The surface that this nanobody covered was a patch of beta strands and adjoining loops on a FAS1-like dehydratase domain-containing protein from Chloroflexota. It mixed aliphatic and aromatic side chains with polar and charged ones.

Target sequence: MTSSHEIGKLPVGYKFKPVDYTVSKKDIDNYLSAVGTSSEFYSRNEICPPTALLAFSLRSIMEEISLPEGSIHVSQEMNCYGAICNNDKVILGGEISQNSSRSGWRYLTLDVTVESGTKKCSISGKATILVPE

Starting nanobody: QVQLVESGGGLVQPGGSLRLSCAASGITFRMLASGWYRQAPGKQRELVARSTDSGGTDYADSVKGRFTISRDNDKSTVYLQMNSLKPEDTAVYYCNIFYLDLDTNEVDDSWGQGTQVTVSS

Structure prediction before any mutation:
Amino acid sequence: MTSSHEIGKLPVGYKFKPVDYTVSKKDIDNYLSAVGTSSEFYSRNEICPPTALLAFSLRSIMEEISLPEGSIHVSQEMNCYGAICNNDKVILGGEISQNSSRSGWRYLTLDVTVESGTKKCSISGKATILVPE
Amino acid sequence: QVQLVESGGGLVQPGGSLRLSCAASGITFRMLASGWYRQAPGKQRELVARSTDSGGTDYADSVKGRFTISRDNDKSTVYLQMNSLKPEDTAVYYCNIFYLDLDTNEVDDSWGQGTQVTVSS
């Protein structure tokens, strides 16, 4: 449970605990079912959708911080290099890249990463969030 | 940058009503959050009412049940309906809007110049 005041104490550059994660077919299938898609491309090729991996990283971050009610998820950007597949081992990471207060809101930007162990494949994302004060 | 113009202030007797307007213009934007603040002479600026694009609202305790924030997205305008006005509501009222600039994809906020509300018998 985290307040806007407590989130404000985290410095820019704060790194959330990295999480080792092995992509499973079950996780891929669960994500695809939850978002209402039946795209056989990902299922047949056992490829994890990049959006699912970004969501898993954000979920991990939200275990360290809980956004207060009324927070606004403004935007999300994503860049993908290569494909991450079933049974791939990845590291889920996150970092605060902006954390400032103005006009009754806290402006929070999270840089989120997913990297394969070989570093041949990666996903990076940026989430921008307004937190009420 | 978004330009904000407040209007609708004035002199009113206790128990009266006013409707403040805040017209936004200048760029193509998505309104993320809007709010009304007020500052009485010698006092710090305080939040009066705030709303988000998802519809959540927040009011200062001193105005709950009397004031209503609303908006008209087609006109890019934010409103504050003020009913049952009291002398302690006398202040300069300022509009603030947080927005996403749709040309640059950057988030910013803007303030209006303020509109005077005076409640006096």
């Amino acid at each position: 449970m985290t307040s806007s005041h407590e989130i404000g104490k985290l410095p820019v550059g704060y790194k959330f605990k990295p999480v080792d994660y092995t992509v499973s077919k079950k996780d891929i299938d669960n994500y695809l079912s939850a978002v209402g898609t039946s795209s056989e491309f990902y299922s047949r090729n056992e490829i994890c959708p990049p959006t699912a991996l970004l969501a898993f990283s954000l979920r991990s971050i939200m275990e360290e911080i809980s956004l207060p009610e009324g927070s606004i998820h403004v935007s999300q950007e994503m860049n993908c290099y290569g494909a991450i597949c079933n049974n791939d081992k990845v590291i889920l990471g996150g970092e605060i890249s902006q954390n400032s207060s103005r006009s009754g809101w806290r402006y929070l930007t999270l840089d989120v990463t997913v990297e394969s162990g070989t570093k041949k494949c990666s996903i990076s994302g940026k989430a921008t969030i307004l937190v009420p004060e | 940058q978004v330009q904000l113009v407040e209007s609708g202030g004035g002199l009113v007797q206790p128990g009266g009503s006013l409707r403040l307007s805040c017209a936004a213009s200048g760029i193509t934007f998505r309104m993320l959050a809007s709010g009304w603040y007020r500052q009485a002479p010698g006092k710090q600026r305080e939040l009066v009412a705030r709303s988000t694009d998802s519809g959540g609202t927040d009011y200062a305790d001193s105005v709950k049940g009397r004031f209503t924030i609303s908006r008209d997205n087609d006109k890019s305008t934010v409103y504050l309906q003020m009913n049952s006005l009291k002398p302690e509501d006398t202040a300069v009222y300022y509009c603030n809007i947080f927005y996403l600039d749709l040309d640059t994809n950057e988030v910013d906020d803007s303030w209006g110049q303020g509109t005077q509300v005076t409640v006096s018998s």

Residues are numbered sequentially along each chain, not by an antibody scheme. All structures and binding effects described here were computed, and none was measured.

In the starting model, the binder's CDR1 lay over target V74, L130 and W105, while CDR2 met I72, W105 and nearby backbone. CDR3 reached from V74 and Y107 across to R102 and S103, and framework Y37 and W111 hydrogen-bonded to target S103. Each candidate was made from the running best and compared with it.

The first candidate, N to R at position 96, was predicted to bind far more weakly. Binder N96, at the base of CDR3, had only grazed target S103, and with arginine the complex could not be placed reliably. A long, positive side chain may have been hard to accommodate near target R102. The starting design remained the running best.

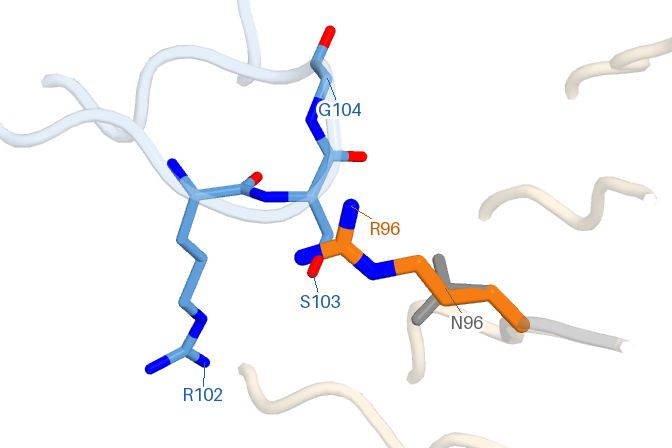
N to R at position 96, laid onto the earlier pose near target R102, S103 and G104, with the old side chain gray, the new one orange and target residues blue. The close-ups each come from a single predicted structure, whose polar contacts are dashed; the text follows the consensus of the predictions, so the two can differ.

Next came L to V at position 32 with F to I at position 98, a pair predicted to bind more tightly. In CDR1, V32 kept target V74 and exchanged L130 for I72. In CDR3, I98 kept target W105 and L130, left R102 and S103, and reached Y107. Elsewhere, binder L100 met target S75, binder N105 hydrogen-bonded to E77, and binder V107 reached T128. The smaller side chains may have let the loops settle differently, though neither mutation could be credited alone. Both were carried forward.

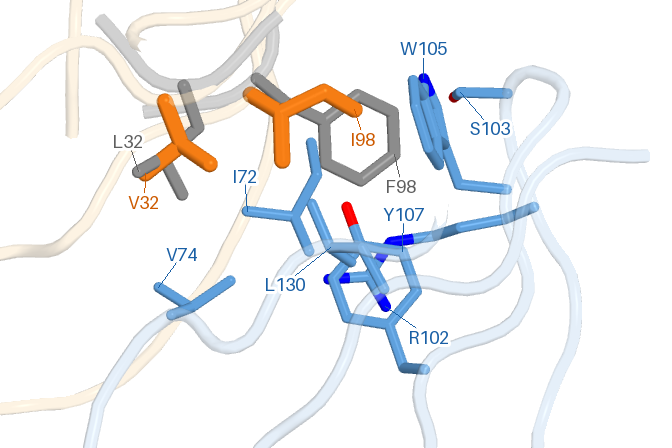
L to V at position 32 and F to I at position 98, with target I72, V74, W105, Y107 and L130.

Changing D to G at position 109 was predicted to be harmful. This CDR3 aspartate had formed a salt bridge with target R102 and a hydrogen bond to S103, whereas glycine merely brushed target Y107. Losing the carboxylate was the likely cost, and the aspartate was kept.

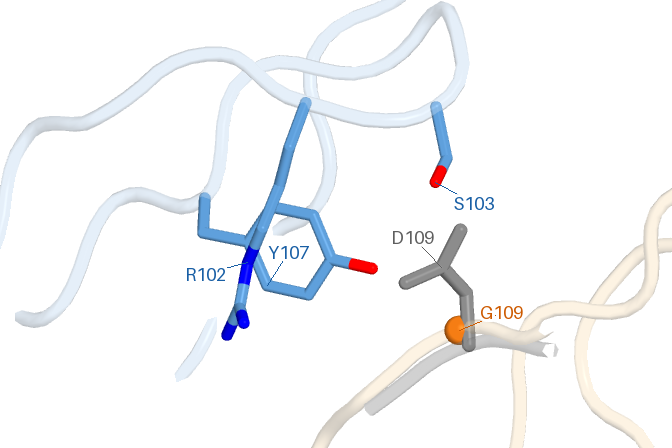
D to G at position 109, with target R102, S103 and Y107.

With A to V at position 33, the design was predicted to bind more tightly. Both residues rested against target W105 from CDR1, but valine's extra methyl groups probably covered the ring better. The gain came even though binder R50 lost its hydrogen bonds to the backbone of target G104 and E133. This became the running best.

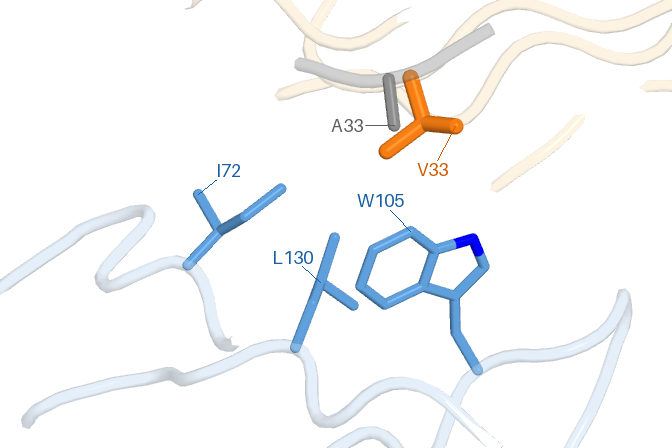
A to V at position 33, with target I72, W105 and L130.

Weaker binding was predicted for N to F at position 105. The CDR3 asparagine had hydrogen-bonded to target E77, which phenylalanine's ring could not do, and the ring only skimmed S75 and E77. Binder D109 also lost its salt bridge to target R102, suggesting a disturbance farther along the loop. The mutation was dropped.

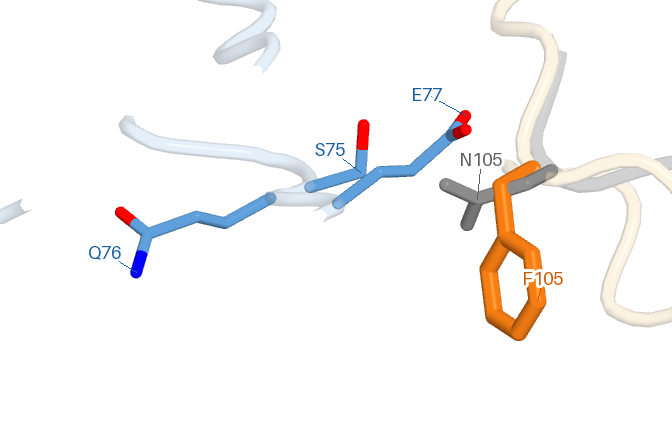
N to F at position 105, with target S75, Q76 and E77.

Combining V to F at position 33 with L to Y at position 100 was predicted to be very harmful. Binder V33 had lain against target W105, and CDR3's L100 against S75, but the new complex had no trustworthy arrangement. Either aromatic ring might have crowded the interface. Neither was kept.

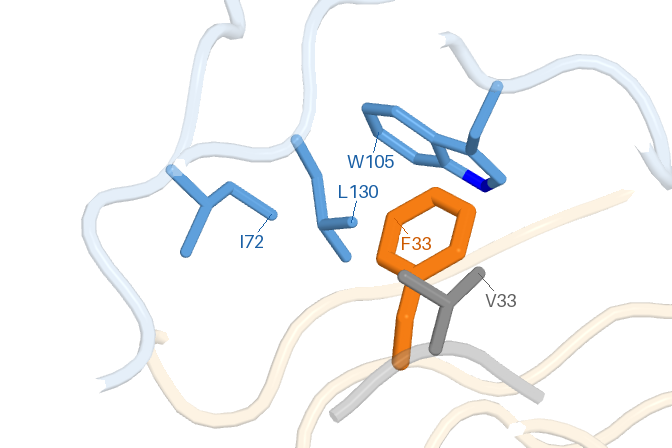
V to F at position 33, with target I72, W105 and L130.

The mutation I to W at position 98 was predicted to be helpful. Tryptophan retained isoleucine's contacts with target W105, Y107 and L130 and extended to R102 and S103, its broad ring plausibly joining the hydrophobic patch to the loop. Binder R50 regained its hydrogen bond to the target G104 backbone, and binder W111 its bond to S103. Binder L100 and N105 loosened from target S75 and E77, apparently an affordable loss. The running best now carried V32, V33 and W98.

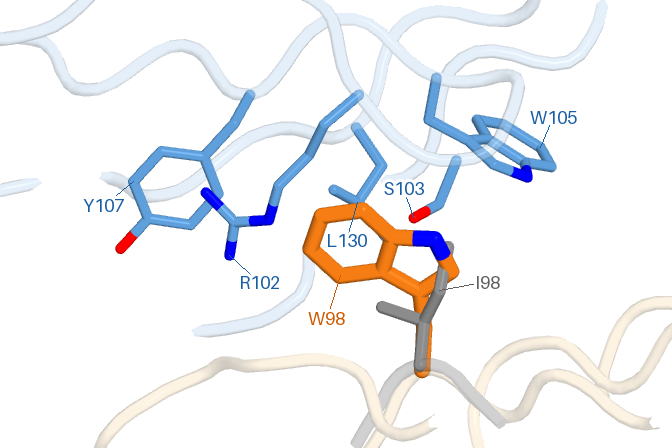
I to W at position 98, with target R102, S103, W105, Y107 and L130.

A candidate with W to F at position 98 and N to R at position 105 was predicted to bind much more weakly. Binder W98 had been central to the interface, while N105 only skirted target S75, Q76 and E77. No dependable docking emerged to show which replacement mattered, and the pair was discarded.

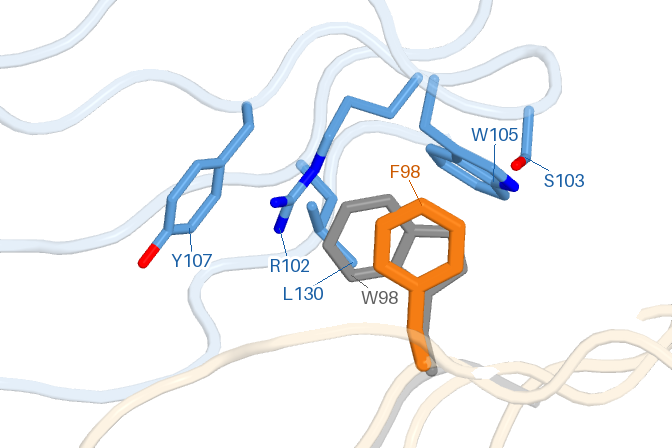
W to F at position 98, with target R102, S103, W105, Y107 and L130.

On its own, W to F at position 98 was also predicted to bind much more weakly. The broad contact around target W105 again gave way to an uncertain pose, so this mutation was enough to account for the previous result. Yet the starting design had docked with F98. The ring's fit may have depended on binder positions 32 and 33, which had since changed, but the contacts did not establish this. W98 stayed.

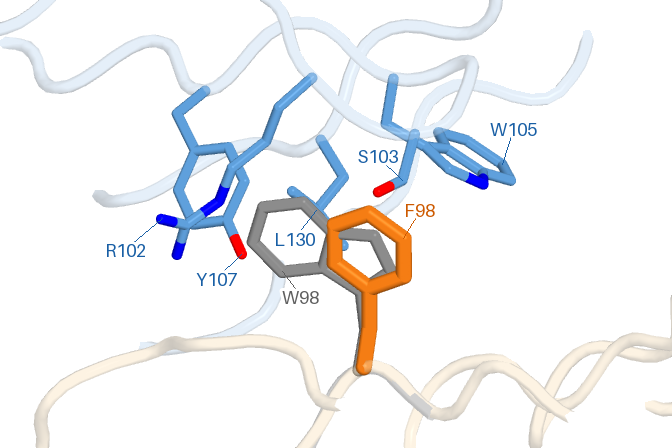
W to F at position 98, beside target R102, S103, W105, Y107 and L130.

A large loss of binding was predicted for R to F at position 50. This CDR2 arginine had leaned on target W105 and hydrogen-bonded to the G104 backbone. Phenylalanine kept only the W105 contact, and binder T52 lost its own contact with that ring. Since the G104 bond had lapsed earlier in a favored design, altered packing probably contributed too. Arginine was retained.

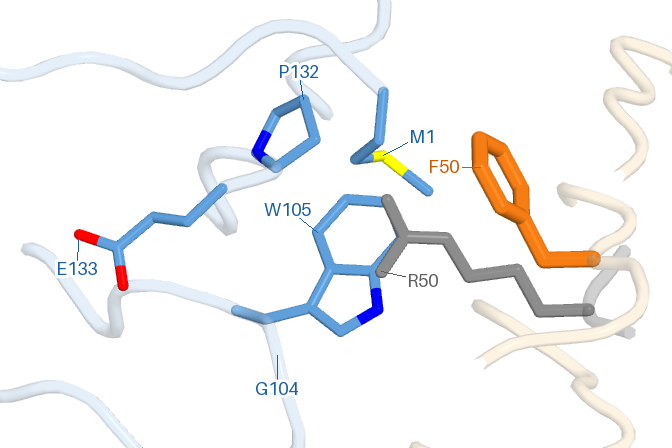
R to F at position 50, with target G104, W105, P132 and E133.

Replacing D with W at position 109 was predicted to be severely harmful. The aspartate had engaged target R102 and S103, and with tryptophan the model found no convincing placement. As with glycine, the negative charge was gone, and here added bulk may have compounded the loss. The running best was unchanged.

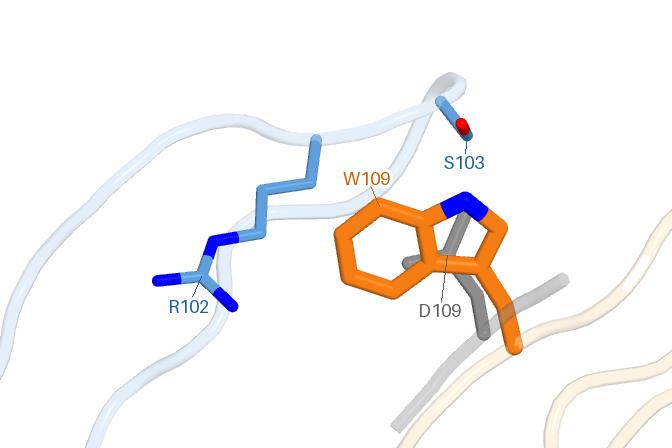
D to W at position 109, with target R102 and S103.

The mutation L to S at position 100 was predicted to be harmless, with no clear gain. Leucine and serine alike made only glancing contact with target V74 and S75, so this side chain seemed to contribute little. Leucine stayed.

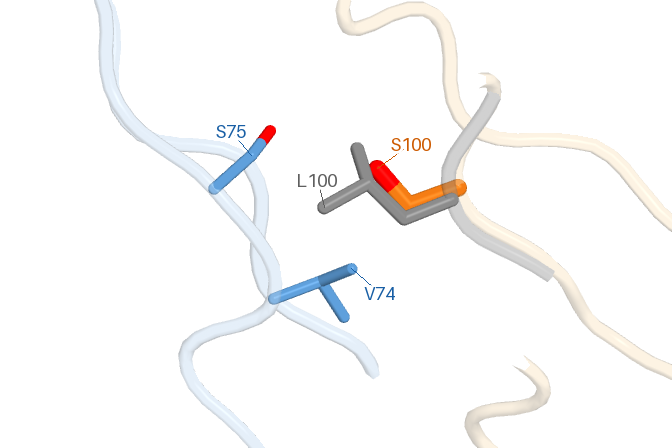
L to S at position 100, with target V74 and S75.

Together, R to K at position 50 and N to D at position 105 were predicted to bind more weakly. Lysine preserved the charge but lost the bond to target G104 and hardly reached W105 or P132. Aspartate brought a negative charge near target E77, although its contact was faint. Either could have been responsible, and renewed contact between binder L100 and target S75 did not compensate. Both were set aside.

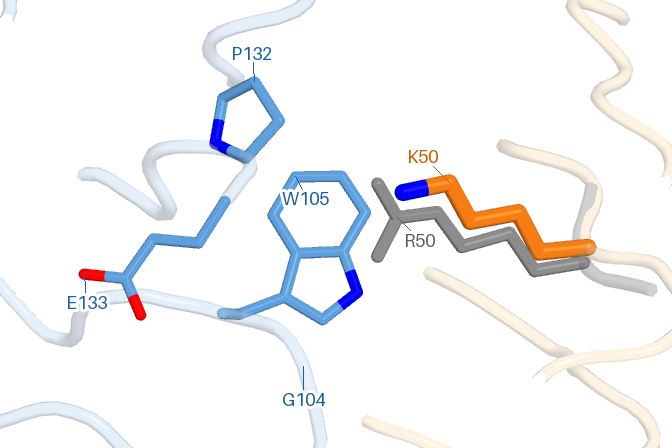
R to K at position 50, with target G104, W105, P132 and E133.

For L to M at position 100, predicted binding was essentially unchanged. The flexible methionine settled against target S75, which leucine had only brushed, but an added contact at this polar margin apparently bought little. It was not adopted.

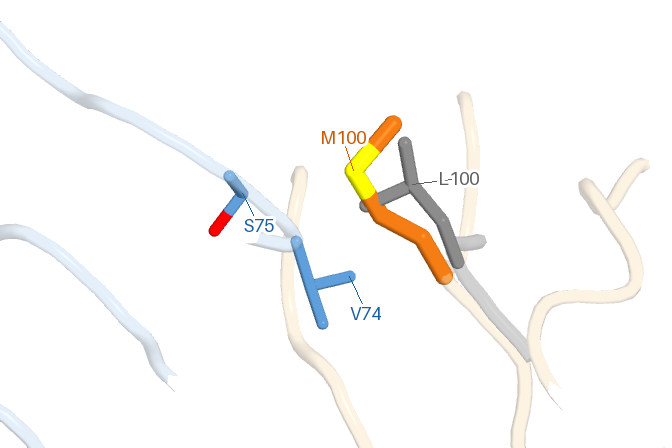
L to M at position 100, with target V74 and S75.

Pairing R to Y at position 30 with D to Q at position 108 was predicted to bind far more weakly. In CDR1, R30 had hydrogen-bonded to the target V74 backbone, while tyrosine found no lasting partner. In CDR3, neutral glutamine gave up D108's salt bridge and scarcely met target R102. The cost could not be divided between them, and neither was kept.

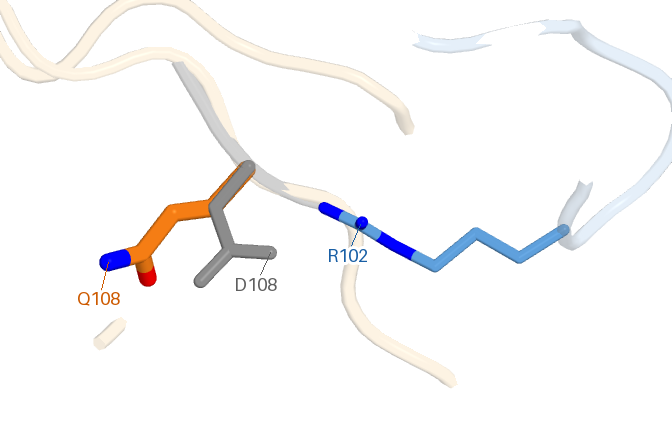
D to Q at position 108, with target R102.

The best design overall carried L to V at position 32, A to V at position 33 and F to W at position 98. It was predicted to bind far more tightly than the start, with moderate confidence in the modelled interface.

Final nanobody: QVQLVESGGGLVQPGGSLRLSCAASGITFRMVVSGWYRQAPGKQRELVARSTDSGGTDYADSVKGRFTISRDNDKSTVYLQMNSLKPEDTAVYYCNIWYLDLDTNEVDDSWGQGTQVTVSS

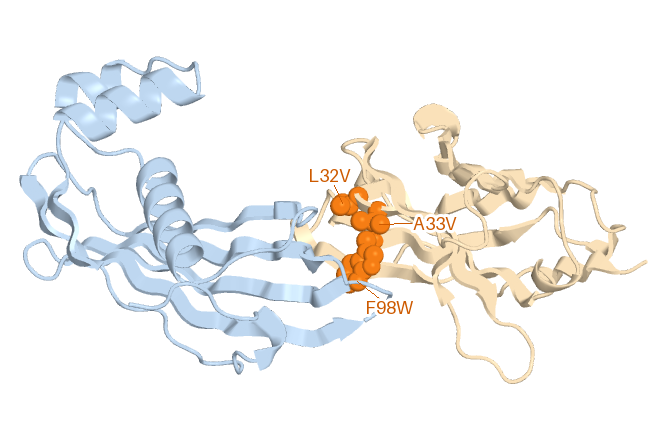
The final complex, with the target pale blue, the binder pale orange and side chains that differ from the start as orange spheres.

For this target, the predictions favored close hydrophobic cover of W105 and its neighbors I72, V74, Y107 and L130. Binder W98 supplied the broad central ring, with compact valines at 32 and 33 and support from the unmutated T52 and V107. Around that core they favored polar partners: binder D109 facing target R102 and S103, and R50 alongside target W105 and the G104 backbone. Binder D108 and R30 also looked worth keeping, though they were only changed together, and Y37 and W111 held target S103 but went untested. Binder position 100 tolerated serine or methionine without benefit. The predictions argued against arginine at binder position 96, phenylalanine at 50 or 105, a return to phenylalanine at 98, paired aromatics at 33 and 100, and removal of the negative charge at 109.